# Shaping an antibody against a DUF5678 domain

A tryptophan sits on a helix of the target, a DUF5678 domain-containing protein from Candidatus Dojkabacteria, at a site that mixes hydrophobic residues with many glutamates. The binder is an antibody Fv. All structures and binding effects here are computed rather than measured, and may be mistaken.

Target sequence: MYHAIILENSLTDPDSFLEEYVPFAIKHLTDSGWIVQGVEVKDSEIDAFTAALQEQMQQGPWYNHMYNESGELTIVFKDRIYRVETPDDIMPVWEYAKELNIPEEQLQFEPASFEEEEEFFTNGSAD

Starting binder: VH: QVQLVQSGAEVKKPGASVKVSCKASGYTFTSHNIHWVRQAPGQGLEWMGEINVRKDKTNYNEKFKSRVTMTRDTSTSTVYMELSSLRSEDTAVYYCARVRRLWYFDLWGQGTTVTVSS VL: DIQMTQSPSSLSASVGDRVTITCRASQGVAIFLAWYQQKPGKAPKLLIYSASKLQTGVPSRFSGSGSGTDFTFTISSLQPEDIATYYCQQTFTSHQTFGQGTKLEIK

In silico complex, binder last:
């Protein structure tokens, strides 16, 4: 089972893309007005979901991410996909995000595990 | 309750091996890698290596690579660290630690003192 | 390997003082830096992750800042229970490395 963390504002047509998914959680980021949805995706559907997600992303400084029970983290940019299992896997992501002018503080990939979800989605932080 | 519980203290002679266990409870064992860190008396922390619990894949500090073996048993939610060809400078407290998705050790075992003396 | 150098190696301060510890990386580690507290005879405890984020259950008098190579850990008002050794750790590479530690004592 995968959980995908989707920034609606990164998508060309988020309502159309997300229509067939019931989110397990939604968070409104007060500073930006951005909306983050968590959606559950079966292992058998994850490759098709990832391809469709990437296709629906706008060009620009956007990423979405997903993770599974085993700790595999996948980061999806419009033109690149990175799989991250160790800290060494982060360096290419960091370099590419810098080319896109994504601020360092946004490269936290929160939440990054099922255990982190409750804190992230129930935390009222406006940071 | 989320915890890592390690096996008890050990006294070994030079040239022997030691195998320290680390039992996880209160969380999904296969969702987190386990790292091993040691601390010699009066010294700082030294990273020894990690095991990907799900894939049974290890990555060792080059300093220990020829002498260390990390394994896991998913049926008992336990990881093991074995250090062979012990020397007196291997006298240390050995910790297992759970990583919070690539970055930080948010849960530590209580430590296992290994004393190597002739 | 990325070397982490802490300053100072030890310090003494009074209850209520502001305490600052620095950590310098031998090469850039972005924000992948943590701070740990270790009391005598105990395992380390995570205080700060991602350079500046406070771990759940950690008092707000603890804070961290910095990115790249230069990082700062601060205790805004030192308490008696803060007697410990403090370590920074980089997590930017798979070969994790720690600073040498800073021993904090109360006057």

H: and L: mark the binder's heavy and light chains, and residues without a prefix belong to the target. Numbering runs sequentially along each chain rather than following an antibody scheme. Each variant is compared with the parent sequence, the best design so far.

## H:R100P, H:L102R and L:I31T

Problem: H:R100 and H:L102 lie in CDR-H3 and L:I31 in CDR-L1. Their contacts are unknown, because the starting binder cannot be placed reliably on the target. Do H:R100P, H:L102R and L:I31T improve predicted binding?

Solution: No, they make predicted binding worse and are dropped. The variant cannot be placed either, so no contacts explain the result.

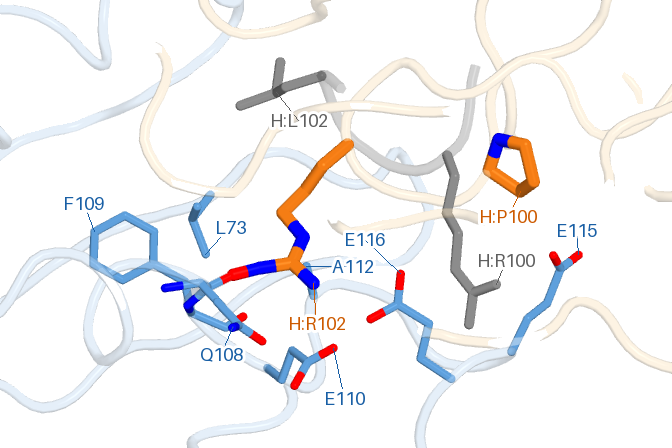
H:R100P and H:L102R near target Q108, F109, E110 and E116, with old side chains gray, new ones orange and target residues blue. Only one of the repeated predictions is pictured each time, with dashes for its possible hydrogen bonds; the description keeps to bonds found in a majority of the models.

## H:R101A

Problem: H:R101, in CDR-H3, likewise has no known contacts. In the model, does H:R101A tighten or loosen the complex?

Solution: It tightens the modelled complex greatly, and the variant becomes the parent sequence. The binder now has a well-defined position, with H:A101 against A112 in a target loop. Arginine might seem ideal for an acidic target, but this spot probably has room only for a small side chain.

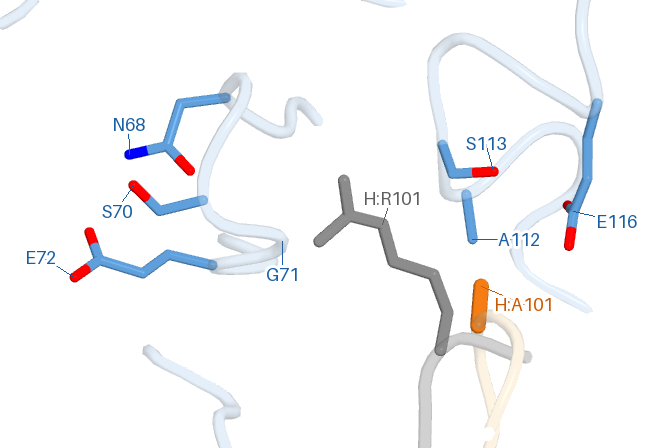
H:R101A near target S70, E72, A112 and S113.

## L:T93S

Problem: L:T93, in CDR-L3, grazes P87 and D88. Would L:T93S disrupt predicted binding?

Solution: No, predicted binding looks undisturbed, and the parent sequence stays. Serine grazes the same pair, so the threonine's methyl group seems to add little. Elsewhere, H:R54 loses a salt bridge with E72.

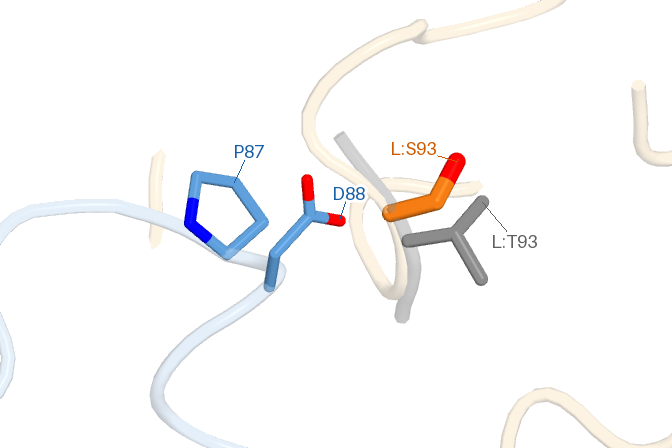
L:T93S beside target P87 and D88.

## L:F32Y

Problem: L:F32, in CDR-L1, rests against I90. Imagine a binder that differs only by L:F32Y. How would its predicted affinity compare?

Solution: Predicted affinity is lower, so the variant is dropped. Tyrosine reaches both I90 and W94 and hydrogen-bonds to the L107 backbone, which does not explain a decline. The cost may lie in a wider shift: H:R100 gains a salt bridge with E119, but H:R54 loses E72, and H:W103 trades V84 and T86 for L73.

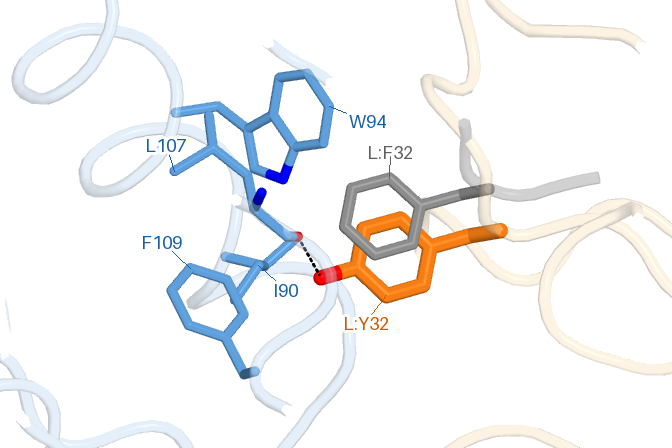
L:F32Y with target I90, W94, L107 and F109.

## H:L102H and L:F92L

Problem: H:L102 lightly brushes L73, Q108 and F109, while L:F92, in CDR-L3, lies against I90 and M91. Do H:L102H and L:F92L improve predicted binding?

Solution: No, they make it far worse in the model, and the pair is dropped. The binder's placement becomes uncertain. A polar histidine may be a poor substitute for leucine in CDR-H3, though this variant cannot separate the two replacements.

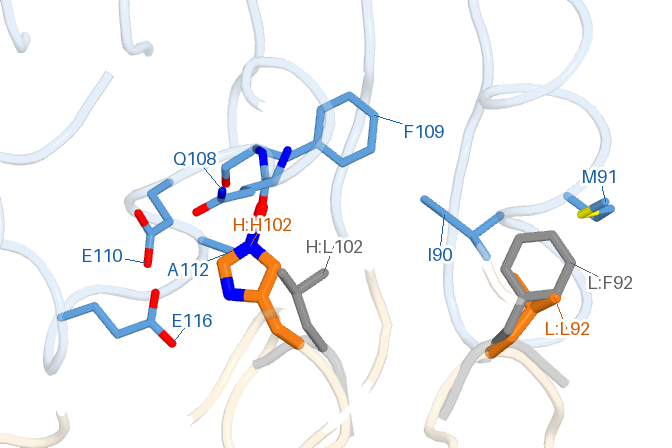
H:L102H and L:F92L near target I90, M91, Q108 and F109.

## H:S31R and L:F32Y

Problem: H:S31, in CDR-H1, hydrogen-bonds to the E69 backbone, and L:F32 rests against I90. Do H:S31R and L:F32Y tighten or loosen the modelled complex?

Solution: Neither; it is about as tight as before, and the parent sequence stays. H:R31 forms salt bridges with E69 and E115 and contacts F114, while L:Y32 hydrogen-bonds to the L107 backbone. Since L:F32Y alone is unfavorable, the arginine's charge pairing plausibly offsets that cost.

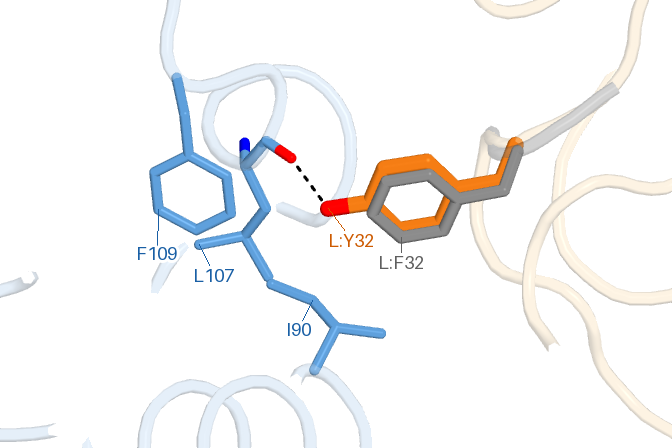
L:F32Y beside target I90, L107 and F109.

## H:S31N, L:F32Y and L:K53R

Problem: H:S31 bonds to the E69 backbone, L:F32 meets I90, and L:K53, in CDR-L2, forms a salt bridge with E110. Would H:S31N, L:F32Y and L:K53R disrupt predicted binding?

Solution: No, they enhance predicted binding, and all three enter the parent sequence. H:N31 lies against E69, L:Y32 skims I90, W94, L107 and F109, and L:R53 keeps the E110 bridge. H:L102 also settles onto V84 and E85. The gain may reflect better overall seating, and no single replacement can be credited.

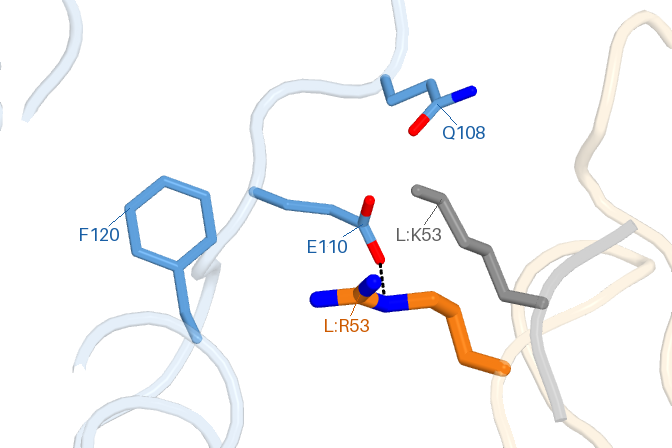
L:K53R near target Q108, E110 and F120.

## H:W103M and L:T93Y

Problem: H:W103, in CDR-H3, leans on P87, and L:T93 grazes P87 and D88. How would predicted affinity compare with H:W103M and L:T93Y in place?

Solution: It is predicted to be much lower, and neither replacement is kept. The model no longer settles on a binding position. Methionine may miss the broad face that tryptophan offers a proline ring, or tyrosine may crowd the start of the helix.

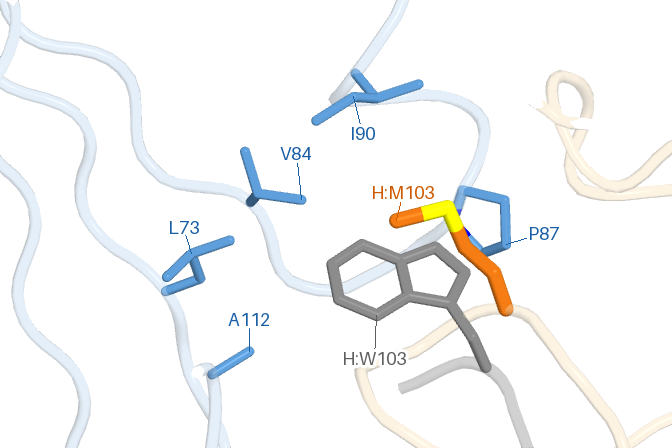
H:W103M near target L73, V84, P87 and I90.

## L:Y32V, L:R53G and L:F92S

Problem: L:Y32 skims I90, W94, L107 and F109, L:R53 pairs with E110, and L:F92 covers I90, M91 and W94. Do L:Y32V, L:R53G and L:F92S improve predicted binding?

Solution: No, predicted binding is far worse, and the variant is discarded. No dependable complex emerges. Removing two aromatic rings and a salt bridge together probably takes away too much, although their shares are unknown.

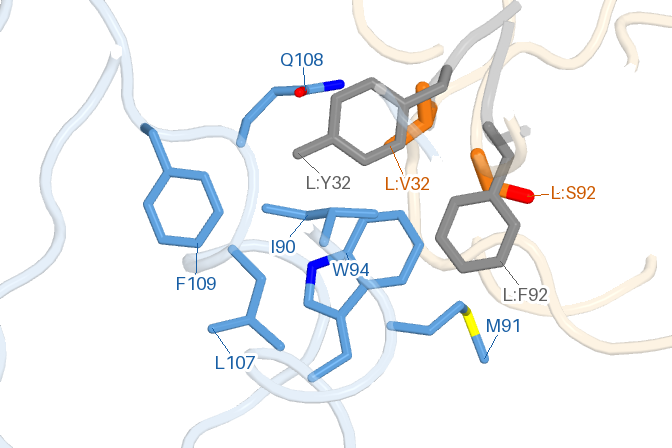
L:Y32V and L:F92S near target I90, M91, W94 and L107.

## L:A30W, L:F92L and L:T93I

Problem: L:A30, in CDR-L1, touches W94, L:F92 covers I90, M91 and W94, and L:T93 grazes P87 and D88. Do L:A30W, L:F92L and L:T93I tighten or loosen the modelled complex?

Solution: They loosen it greatly in the model and are dropped. With the placement uncertain, contacts offer no explanation. One possibility is that a tryptophan is too bulky to fit against W94.

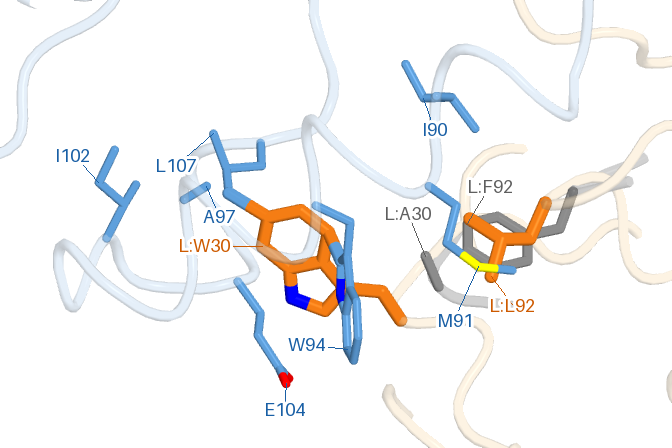
L:A30W and L:F92L near target I90, M91, W94 and E104.

## L:T93V

Problem: L:T93 makes only glancing contact with P87 and D88. Would L:T93V disrupt predicted binding?

Solution: No, it looks undisturbed in the model, and the parent sequence stays. Valine has nearly the same shape and makes the same light contacts, suggesting that the hydroxyl is dispensable.

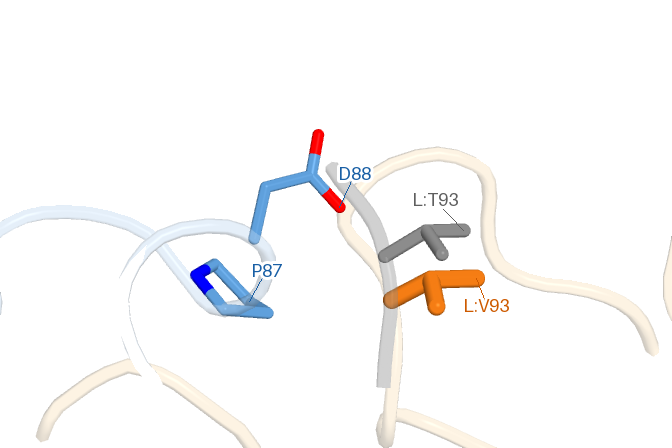
L:T93V beside target P87 and D88.

## L:A30R and L:S94R

Problem: L:A30 touches W94, and L:S94, in CDR-L3, hydrogen-bonds to D88 through both backbone and side chain. How would predicted affinity compare for a binder carrying L:A30R and L:S94R?

Solution: Predicted affinity is far lower, so both are dropped. The binder loses its defined position. Arginine could pair with D88 in principle, but its length may spoil the close hydrogen bonds that serine makes. A charge against W94 could also be responsible.

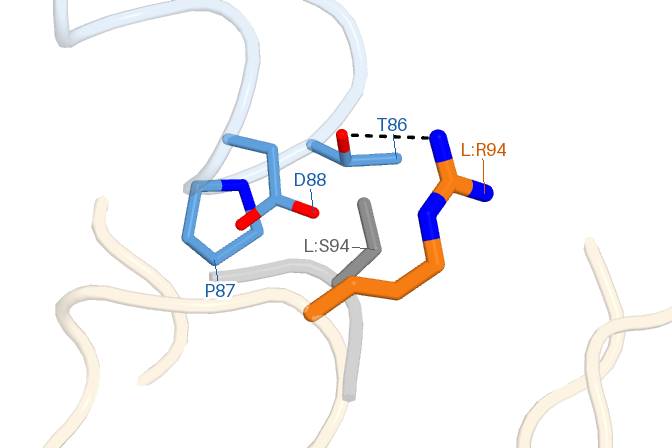
L:S94R near target T86, P87 and D88.

## H:L102V

Problem: H:L102 nestles against V84 and E85, where a target strand runs into a loop. Does H:L102V improve predicted binding?

Solution: No, it makes predicted binding far worse, and leucine stays. This replacement alone leaves the complex without a reliable arrangement. Valine is shorter and branches next to the backbone, so the position seems to need leucine's reach and shape as well as its hydrophobicity.

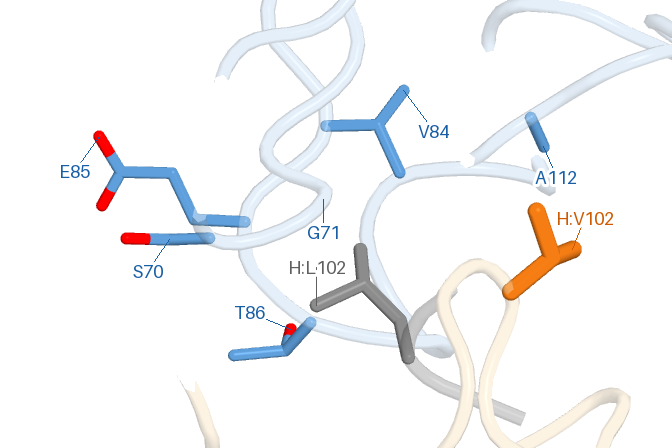
H:L102V, laid onto the parent's pose, near target G71, V84, E85 and T86.

## L:A30L and L:Q96R

Problem: L:A30 touches W94, and L:Q96, in CDR-L3, just reaches P87. Do L:A30L and L:Q96R tighten or loosen the modelled complex?

Solution: They tighten the modelled complex, and both join the parent sequence. L:L30 lies against W94, while L:R96 only grazes P87. L:Y32 gains a hydrogen bond to W94 and H:H32 one to E115, although L:F92 leaves W94. Leucine may cover the tryptophan better, or arginine may suit the acidic surroundings; neither is tested alone.

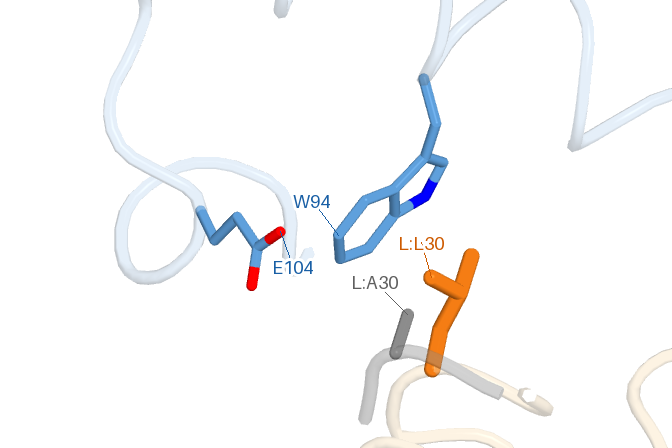
L:A30L beside target W94 and E104.

## L:T91D and L:F92G

Problem: L:T91, in CDR-L3, brushes P87, and L:F92 lies against I90 and M91. Would L:T91D and L:F92G disrupt predicted binding?

Solution: No, predicted binding is about the same, and the parent sequence stays. Both new residues merely skim P87. H:W103 gains contact with L73, and H:A101 loses A112. The phenyl ring is apparently not essential here, perhaps because L:L30 and L:Y32 already engage the helix.

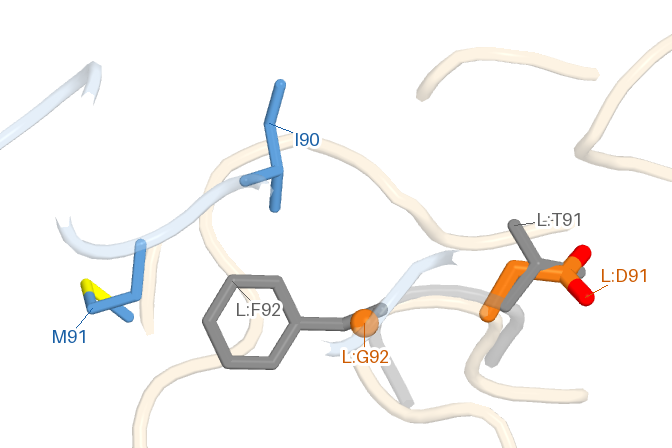
L:T91D and L:F92G with target I90 and M91.

## L:T91V

Problem: L:T91 has only its faint contact with P87. Imagine a binder that differs only by L:T91V. How would its predicted affinity compare?

Solution: Predicted affinity is comparable, so threonine stays. Valine brushes P87 just as lightly, and the position is probably too far from the target for its polarity to matter much.

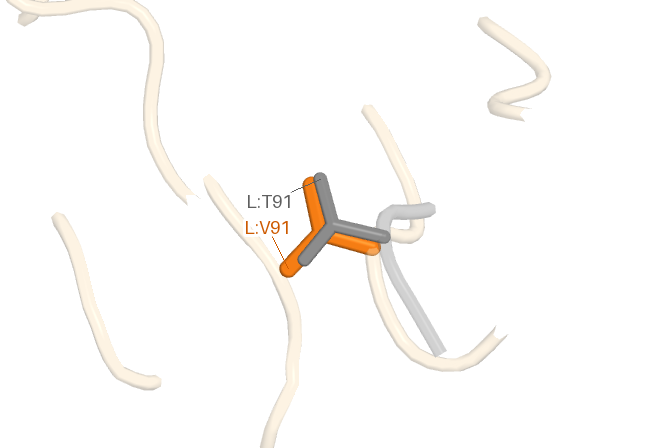
L:T91V, with no target residue close enough to be drawn.

## L:F92L and L:T93S

Problem: L:F92 lies against I90 and M91, and L:T93 grazes P87 and D88. Do L:F92L and L:T93S improve predicted binding?

Solution: Yes, predicted binding improves, and both are kept. L:L92 rests on M91, and L:S93 retains the light contacts with P87 and D88. The contacts do not explain the gain, though smaller side chains may let the loop sit more comfortably. L:F92L also appears in much poorer variants, so its value may depend on the replacements around it.

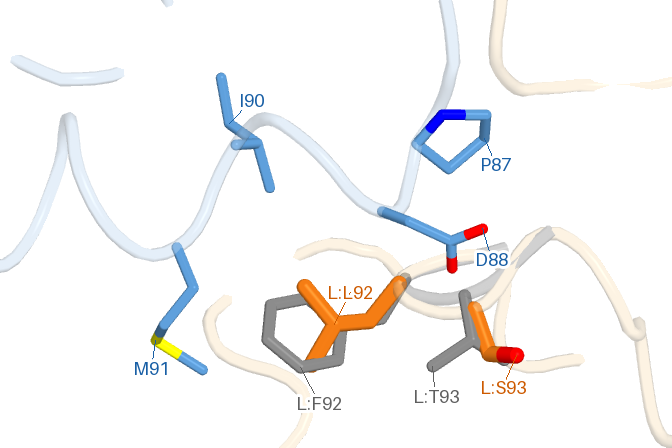
L:F92L and L:T93S near target P87, D88, I90 and M91.

## The resulting design

This last variant is the best overall, with a well-defined modelled interface and far better predicted binding than the start. It carries H:S31N, H:R101A, L:A30L, L:F32Y, L:K53R, L:F92L, L:T93S and L:Q96R.

Final binder: VH: QVQLVQSGAEVKKPGASVKVSCKASGYTFTNHNIHWVRQAPGQGLEWMGEINVRKDKTNYNEKFKSRVTMTRDTSTSTVYMELSSLRSEDTAVYYCARVRALWYFDLWGQGTTVTVSS VL: DIQMTQSPSSLSASVGDRVTITCRASQGVLIYLAWYQQKPGKAPKLLIYSASRLQTGVPSRFSGSGSGTDFTFTISSLQPEDIATYYCQQTLSSHRTFGQGTKLEIK

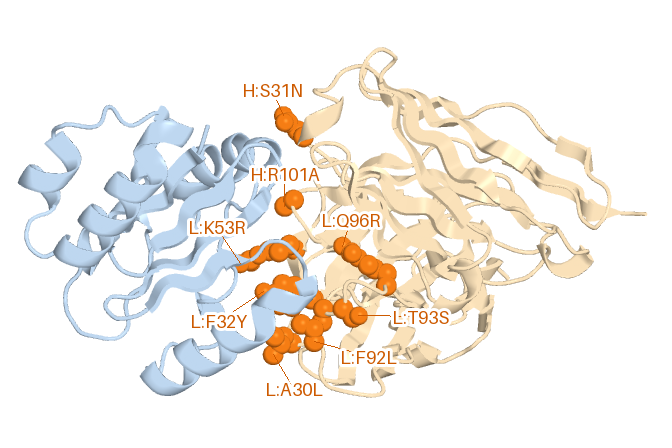
The whole final complex, with the target pale blue, the binder pale orange and side chains that differ from the start as orange spheres.

## What the target wants

The clearest preferences lie in CDR-H3, where single replacements have large effects. The predictions favor a small H:A101 against A112 and a leucine at H:102, which ends up spanning G71 and V84 through P87. Beside them, the broad ring of H:W103 meets P87 and I90.

On the helix bearing I90, M91 and W94, the predictions favor hydrophobic cover from L:L30, L:I31 and L:L92. L:Y32 adds a hydrogen bond to W94, although it is unfavorable when introduced alone. L:S94 supplies short hydrogen bonds to D88, while L:91 and L:93 tolerate modest changes.

The favored design also places positive charges where they can reach glutamates: H:K55 with E72 and E85, H:R100 with E116, and L:R53 with E110. H:H32 hydrogen-bonds to E115.

The predictions argue against arginine at H:101 and valine at H:102. More tentatively, because these come only in combinations, they disfavor polar residues at H:102, loss of H:W103, tryptophan or arginine at L:30, large side chains at L:93 and L:94, and shrinking L:32, L:53 and L:92 together.